# Minibinder substitutions against a PIN domain-containing protein

The target is a PIN domain-containing protein from Thermoproteota.

Target sequence: MIFVDTDVLAIHHIFTWDKRREANEKAVAYLKARGAATTIHNLLELCGLYGAANMGDKVEAVIERYLSGVEFEVKFPPVIEDWGRYVETMAEYVRRGLSYSDALIAFSVEAAGGELFITWNKRHFDGRLRARVLTPVEYLGEHR

Starting binder sequence: MSSNDPTPEDEKVLREAADEYEKNVDDLDILTAAKFLNAVNILRSQGIKDFTAEDIIAVASLL

The two are predicted to dock like this:
Amino acid sequence: MIFVDTDVLAIHHIFTWDKRREANEKAVAYLKARGAATTIHNLLELCGLYGAANMGDKVEAVIERYLSGVEFEVKFPPVIEDWGRYVETMAEYVRRGLSYSDALIAFSVEAAGGELFITWNKRHFDGRLRARVLTPVEYLGEHR
Amino acid sequence: MSSNDPTPEDEKVLREAADEYEKNVDDLDILTAAKFLNAVNILRSQGIKDFTAEDIIAVASLL
């Protein structure tokens, strides 16, 4: 299964003026056709970017589009019923060199059996996931 | 604010601000990009319609 990071979503939805926009849009089209997913943590991070941009009035609509299946499929991590076990699980991911926000993403991706993770921030994830990590440009180069 | 999408003119100045910022870093990070958009909204709310890339970067640096 293929997963898409927040930065790809953000350039697609918000930062239409980003220099990577053209490549990002091509990748999004291929990824959607292949049934790629994102995680709930990526969606909530995207919502935070709307907030930081003073565009918080768009948050409810973007959540509805994602959860109704108009956008990428949204994967939720398994429920961890005990806070102690939650702390231990997140600590395992953080020990790989991931930030807490990236640890949440990594947990959800790996729990869903993610094989490929598409991000502009390859440095943050490469060698820290079981999935292969590619940029949108690298993905397009492999899947043309 | 319901209609705060950047205009084509705003996108041009946002691109210029990103280009200037990127002279000192590899790529524009997504939080800084969001702050640039917020800066445009702040400048417009103050009645400034001819703001520059420098104005965007300066305002965003305060966020």

Every structure here is computed, and every binding outcome is inferred from those structures rather than measured.

## Around target Trp17 and Ala53

The first design applies M1L/A18V/L37Q to the starting binder, the initial reference. Binder Met1 has no lasting contact, Ala18 in helix 1 grazes target Trp17, and Leu37 in helix 2 rests against target Phe15, Trp17 and Ala53. Were the binder to take on these substitutions, the predicted result would be a large loss of binding. Leu1 stays free and Val18 meets target Trp17, while Gln37 hydrogen-bonds to that tryptophan but leaves target Phe15. Contacts with target Lys19 and Arg20 also lapse. A polar amide on a hydrophobic patch is a plausible cause, though it is not tested alone.

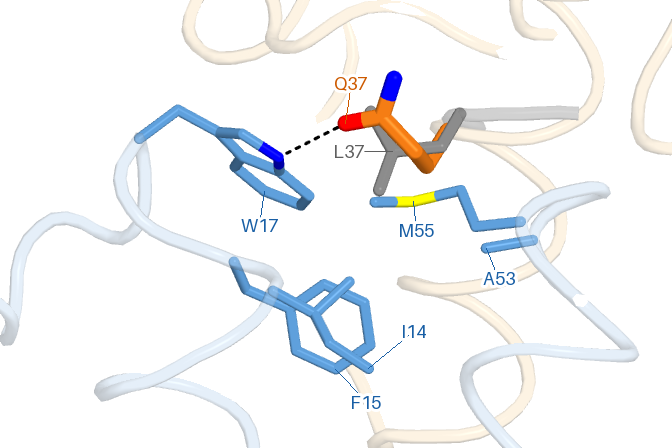
L37Q beside target Phe15, Trp17 and Ala53, with the old side chain gray, the new one orange and target residues blue. Dashes in these pictures mark polar contacts in a single prediction; a bond that most other predictions lack is treated as absent in the text.

A18Q replaces the same binder alanine at the edge of target Trp17. This substitution improves predicted affinity and becomes the reference. Gln18 lies along target Asp18 and Lys19, hydrogen-bonding to the former and to the backbone of the latter. Reaching these polar groups apparently outweighs a lost salt bridge between binder Asp27 and target Lys19.

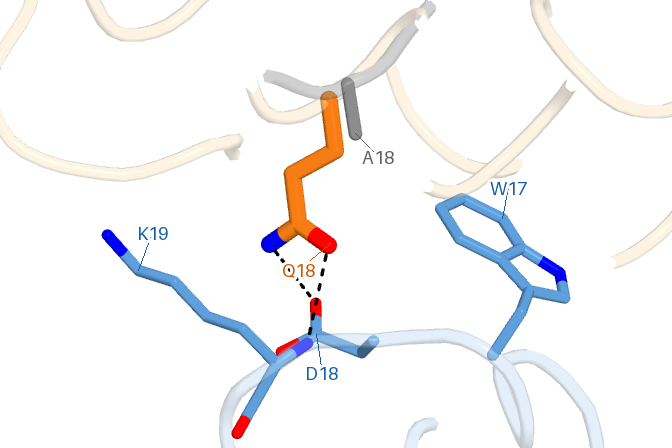
A18Q with target Trp17, Asp18 and Lys19.

E11M/L31F alters binder Glu11 in helix 1, which hydrogen-bonds to target Thr16 and touches Trp17, and binder Leu31 in helix 2, which skims target Leu49 and Ala52. Carrying both, the binder is expected to attach about as firmly as the reference, which stays. Met11 keeps only the tryptophan contact, and Phe31 settles against target Leu49 as binder Ala34 loses it. The changes may offset each other, or each may matter little.

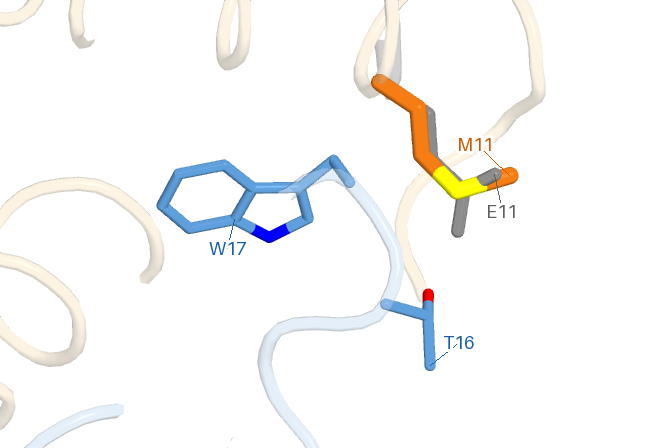
E11M with target Thr16 and Trp17.

V25Y/N41Q changes binder Val25, a loop residue without a stable contact, and Asn41 in helix 2, which hydrogen-bonds to the backbone of target Ala53. The pair is a predicted winner for binding and becomes the reference. Gln41 keeps that bond and adds one to target Asn54, while Tyr25 remains unengaged. The longer amide is the likelier contributor, but an indirect effect of the tyrosine cannot be excluded.

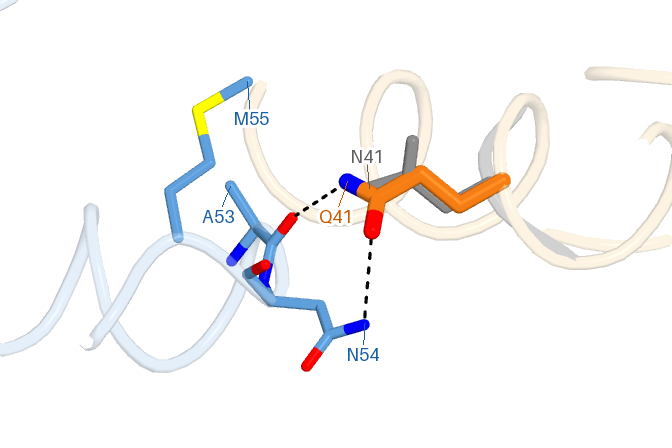
N41Q with target Ala53, Asn54 and Met55.

R15W replaces a helix 1 arginine that lies against target Lys19. The modelled result is a loss of binding. Binder Trp15 turns to target Trp17, binder Leu28 and Ala33 both lose that residue, and binder Gln18 no longer nestles against target Lys19. The bulky ring seems to disturb existing packing more than it adds to it.

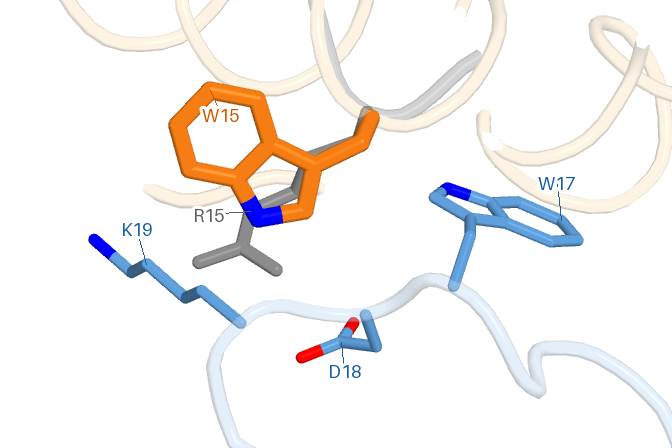
R15W with target Trp17, Asp18 and Lys19.

## The face toward target Phe15 and Leu49

L31K puts a charge in place of the binder leucine that skims target Leu49 and Ala52. It leaves predicted affinity essentially as is and is not kept. Lys31 only brushes target Leu49, suggesting a peripheral position where the charge can stay in solvent.

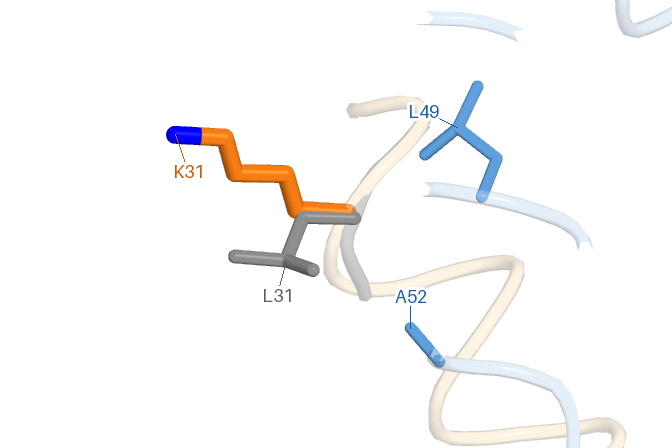
L31K with target Leu49 and Ala52.

E11I/L28D/I30T changes binder Glu11, beside target Thr16 and Trp17; Leu28, a loop residue that touches target Trp17 and bonds to Arg20 through its backbone; and Ile30 in helix 2, set against target Thr6, Asp7, Phe15 and Leu49. With these substitutions, the binder is expected to attach far less firmly. Ile11 loses the bond to target Thr16, and Thr30 no longer reaches target Thr6. Asp28 forms a salt bridge with target Arg20, but leaves Trp17 and sits near the like charge of Asp7. Repulsion and reduced hydrophobic cover may both contribute.

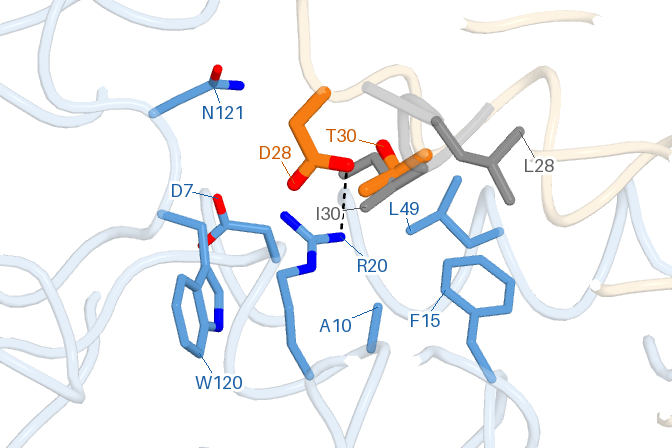
I30T and L28D with target Asp7, Phe15, Arg20 and Leu49.

A33E replaces a helix 2 alanine that sits against target Phe15 and Trp17. It is a predicted loser by a wide margin. No reliable bound arrangement emerges, so the new contacts are unknown. The space beside these aromatic rings probably cannot accommodate a longer, charged side chain.

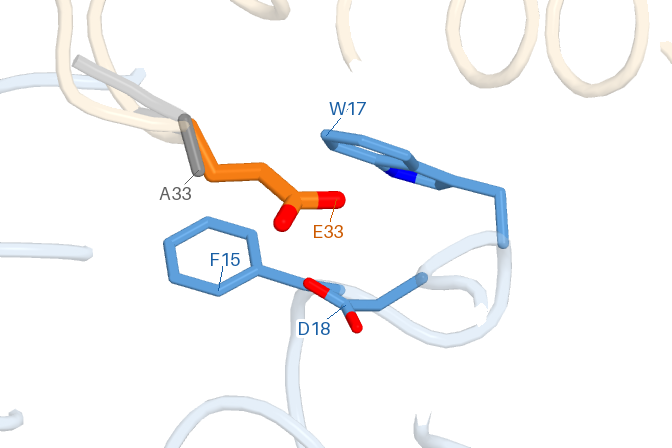
A33E laid onto the reference pose, with target Phe15, Trp17 and Asp18.

E11Q/N38V alters binder Glu11 again, along with Asn38 in helix 2, which touches target Ala53 and hydrogen-bonds to the backbone of Ala52. Were the binder to adopt both, predicted binding would hardly change, so the reference stands. Gln11 stays on target Trp17 and Val38 on target Ala53, but both hydrogen bonds disappear. Neither bond appears essential, perhaps because water satisfies those groups about as well.

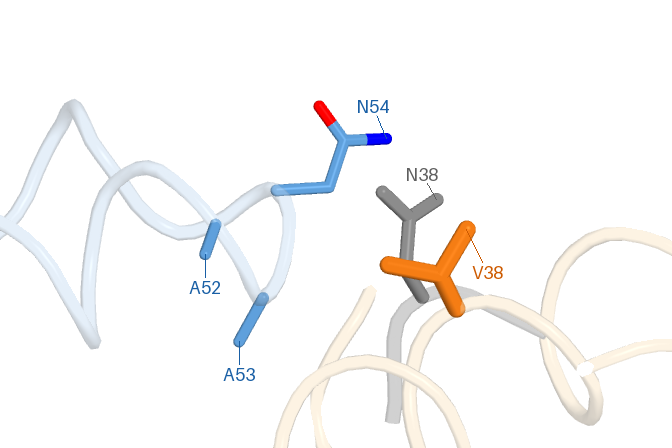
N38V with target Ala52, Ala53 and Asn54.

I30V/A34E/L37D changes binder residues on successive turns of helix 2, all touching target Phe15. Ile30 also meets target Thr6, Asp7 and Leu49; Ala34 meets target Leu49, Ala52 and Ala53; and Leu37 meets target Trp17 and Ala53. The combination sharply weakens predicted affinity, and the binder cannot be placed with confidence. Burying acids on this nonpolar face is a more likely cause than the conservative valine, although their effects are not separated.

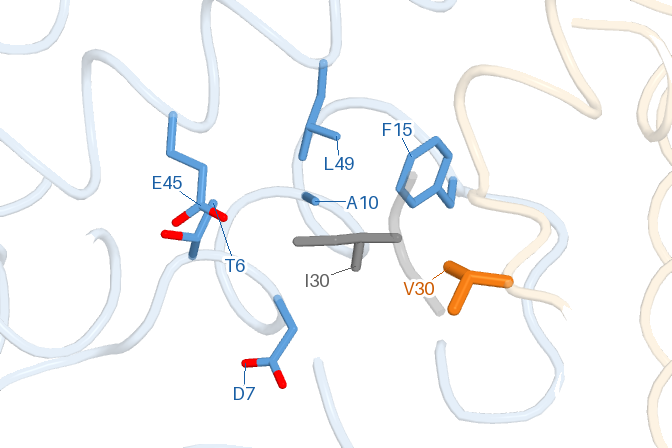
I30V laid onto the reference pose, with target Thr6, Asp7, Phe15 and Leu49.

L14E/A34F replaces binder Leu14, which leans on target Trp17 from helix 1, and the same closely surrounded Ala34. Carrying this pair, the binder is predicted to hold much less firmly. Its position is again uncertain. Glu14 may remove hydrophobic cover from the tryptophan, and Phe34 may be too large for its site; either could suffice.

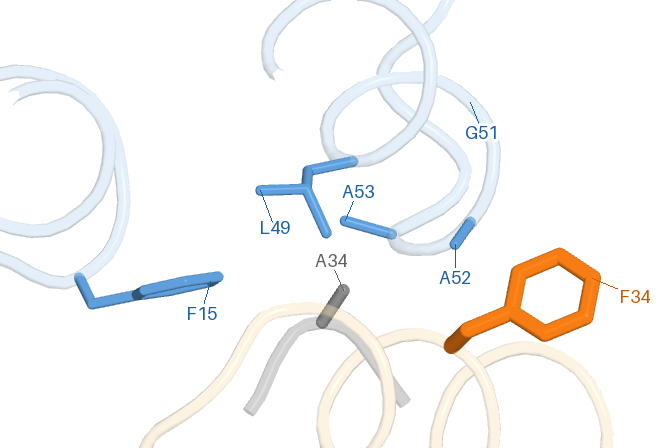
A34F laid onto the reference pose, with target Phe15, Leu49, Ala52 and Ala53.

## The rim and the turn into helix 2

N4T/E22V/N38D changes binder Asn4, in the N-terminal loop and marginally near target Asn54 and Met55; Glu22 in helix 1, salt-bridged to target Lys19; and Asn38, beside target Ala52 and Ala53. The set counts as a predicted loser for binding. Thr4 remains marginal, Val22 gives up the salt bridge, and Asp38 touches target Ala53 without bonding to Ala52. Because the earlier Val38 design tolerates losing that bond, the missing salt bridge or the new charge at position 38 is the likelier cause.

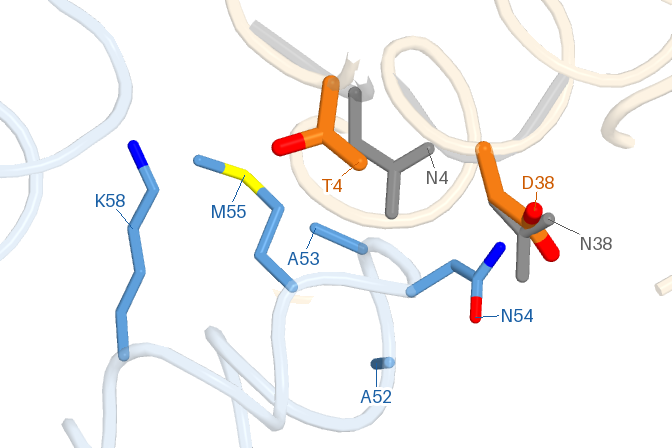
N38D and N4T with target Ala52, Ala53, Asn54, Met55 and Lys58.

N4K/L37M/N38Y revisits binder Asn4 and Asn38, together with Leu37 on target Phe15, Trp17 and Ala53. The computed result is an improvement in binding, and this design becomes the reference. Lys4 forms a salt bridge with target Asp57 and hydrogen-bonds to the backbone of Asn54. Met37 keeps the target's aromatic rings and trades Ala53 for Ile14, while Tyr38 covers target Ala53 and Asn54. Complementary charge, flexible hydrophobic packing and broader coverage could each help, and none can be credited alone.

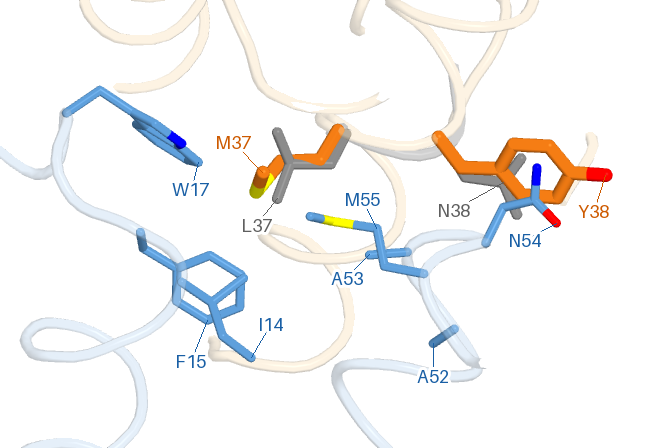
L37M and N38Y with target Ile14, Phe15, Trp17, Ala53 and Asn54.

I30L swaps the binder isoleucine facing target Thr6, Asp7, Phe15 and Leu49 for its isomer. Predicted affinity stays about the same, as does the reference. Leu30 meets the same residues, suggesting that hydrophobic bulk matters more here than branching.

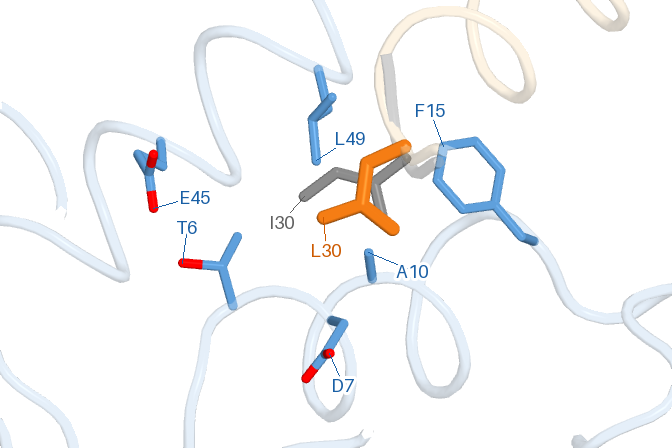
I30L with target Thr6, Asp7, Phe15 and Leu49.

D27E lengthens a binder loop aspartate that now only grazes target Lys19. With it, the binder is expected to attach with roughly equal firmness, and it is not kept. Glu27 gains a salt bridge with target Arg20, but such a pair, if exposed to solvent, may add little.

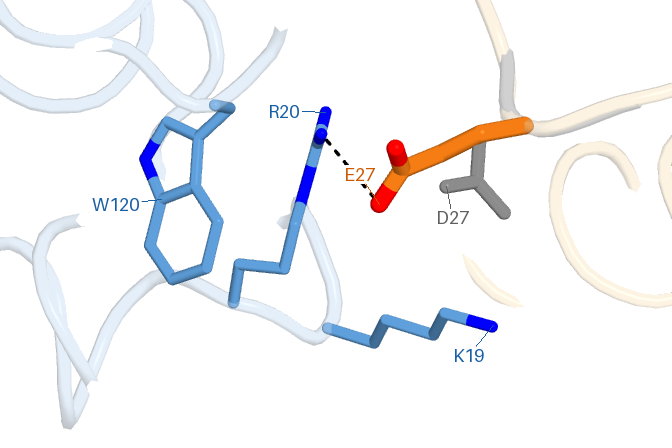
D27E with target Lys19, Arg20 and Trp120.

## The middle of helix 2

E11V/L31A/M37G shrinks binder Glu11, beside target Thr16 and Trp17; Leu31, at the edge of target Leu49 and Ala52; and Met37, on target Ile14, Phe15 and Trp17. The design ranks as a heavy loser in predicted binding. Val11 keeps the tryptophan contact, Ala31 remains peripheral, and Gly37 loses hold of the target. The salt bridge from binder Asp5 to target Lys58 also lapses. Positions 11 and 31 tolerate other substitutions, so suspicion falls on the glycine, which empties a hydrophobic site and may loosen the helix.

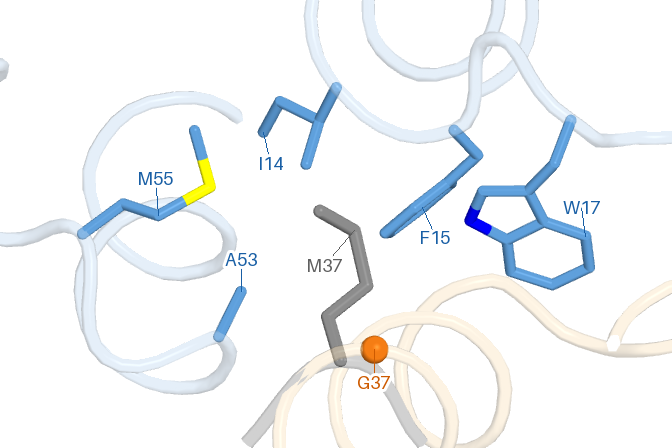
M37G with target Ile14, Phe15 and Trp17.

A34E/M37V/Q41N changes binder Ala34, against target Phe15, Leu49, Ala52 and Ala53; Met37, on the adjoining hydrophobic patch; and Gln41, bonded to target Ala53 and Asn54. Were the binder to take these on, a large loss of binding would be expected. Glu34 loses target Phe15 and Ala53, Val37 trades target Ile14 for Ala53, and Asn41 loses target Asn54. Unchanged binder Tyr38 also loses its contacts. The glutamate may push the helix out of place, though the shorter side chains could share responsibility.

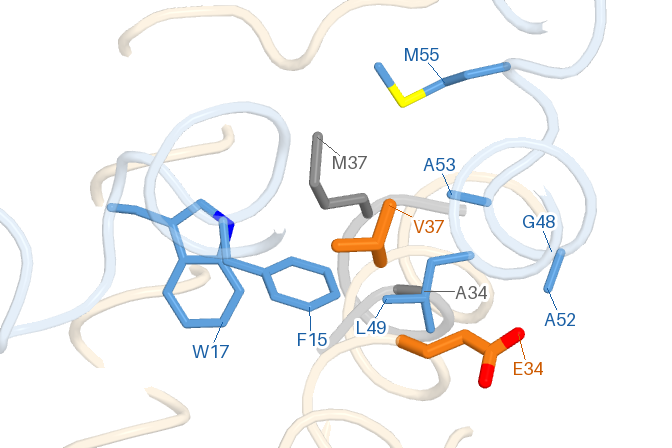
A34E and M37V with target Phe15, Trp17, Leu49, Ala52 and Ala53.

A34Y replaces only the binder alanine enclosed by target Phe15, Leu49, Ala52 and Ala53. It greatly weakens predicted affinity. Tyr34 loses target Leu49, and elsewhere binder Lys4 loses its salt bridge, Ile30 leaves target Thr6, and Tyr38 leaves target Ala53. Together with the glutamate and phenylalanine designs, this suggests that the site has little room beyond a methyl group.

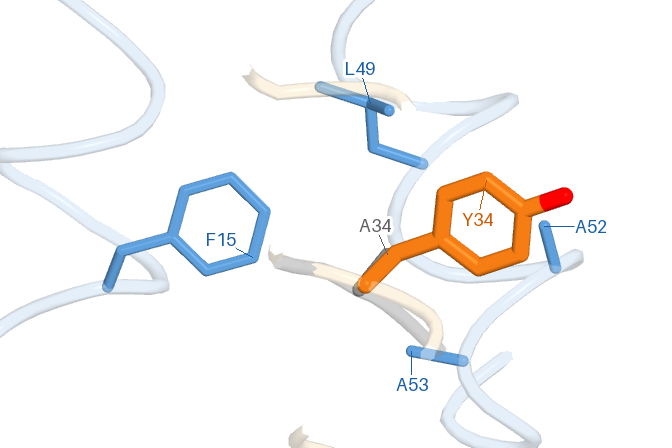
A34Y with target Phe15, Leu49, Ala52 and Ala53.

## The interface as a whole

The best design carries N4K/A18Q/V25Y/L37M/N38Y/N41Q. It is predicted to bind far better than the starting binder, with a confidently modelled interface.

Best binder sequence: MSSKDPTPEDEKVLREAQDEYEKNYDDLDILTAAKFMYAVQILRSQGIKDFTAEDIIAVASLL

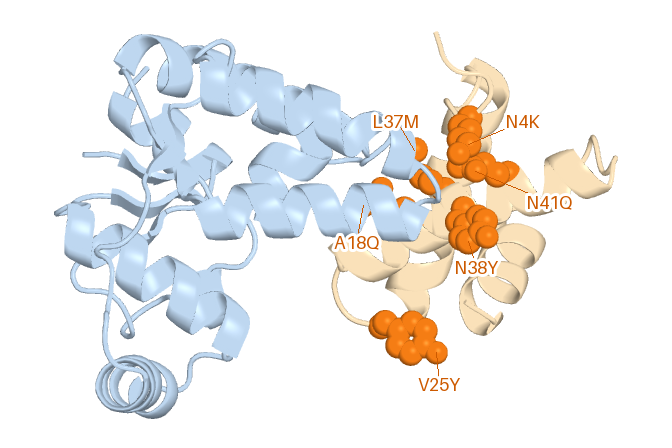
The whole final complex, with the target pale blue, the binder pale orange and side chains that differ from the start as orange spheres.

The predictions favor a close, nonpolar fit over target Phe15, Trp17 and Leu49. On binder helix 2, this means alanine at positions 33 and 34, isoleucine or leucine at 30, and a sizeable hydrophobic residue such as methionine at 37. Binder Leu14 and Leu28 add cover for target Trp17, though they are changed only in combinations.

Around this core, the predictions favor side chains long enough to reach polar partners. Binder Gln18, bonded to target Asp18 and Lys19, is the only gain isolated in a single substitution. Binder Gln41 and Tyr38 near target Asn54, and Lys4 opposite target Asp57, belong to favorable combinations. The best design also retains salt bridges from binder Asp5, Glu22 and Asp26 to target Lys58, Lys19 and Arg123, respectively. Binder positions 11, 27 and 31 appear to allow some variation.

The predictions disfavor glutamate at binder position 33, larger residues at 34 and tryptophan at 15. On evidence from combinations, they also argue against polar or small residues at 37 and acids at 14 or 28. An added hydrogen bond or salt bridge does not by itself improve predicted binding, and the favored designs add theirs while keeping the hydrophobic core in place.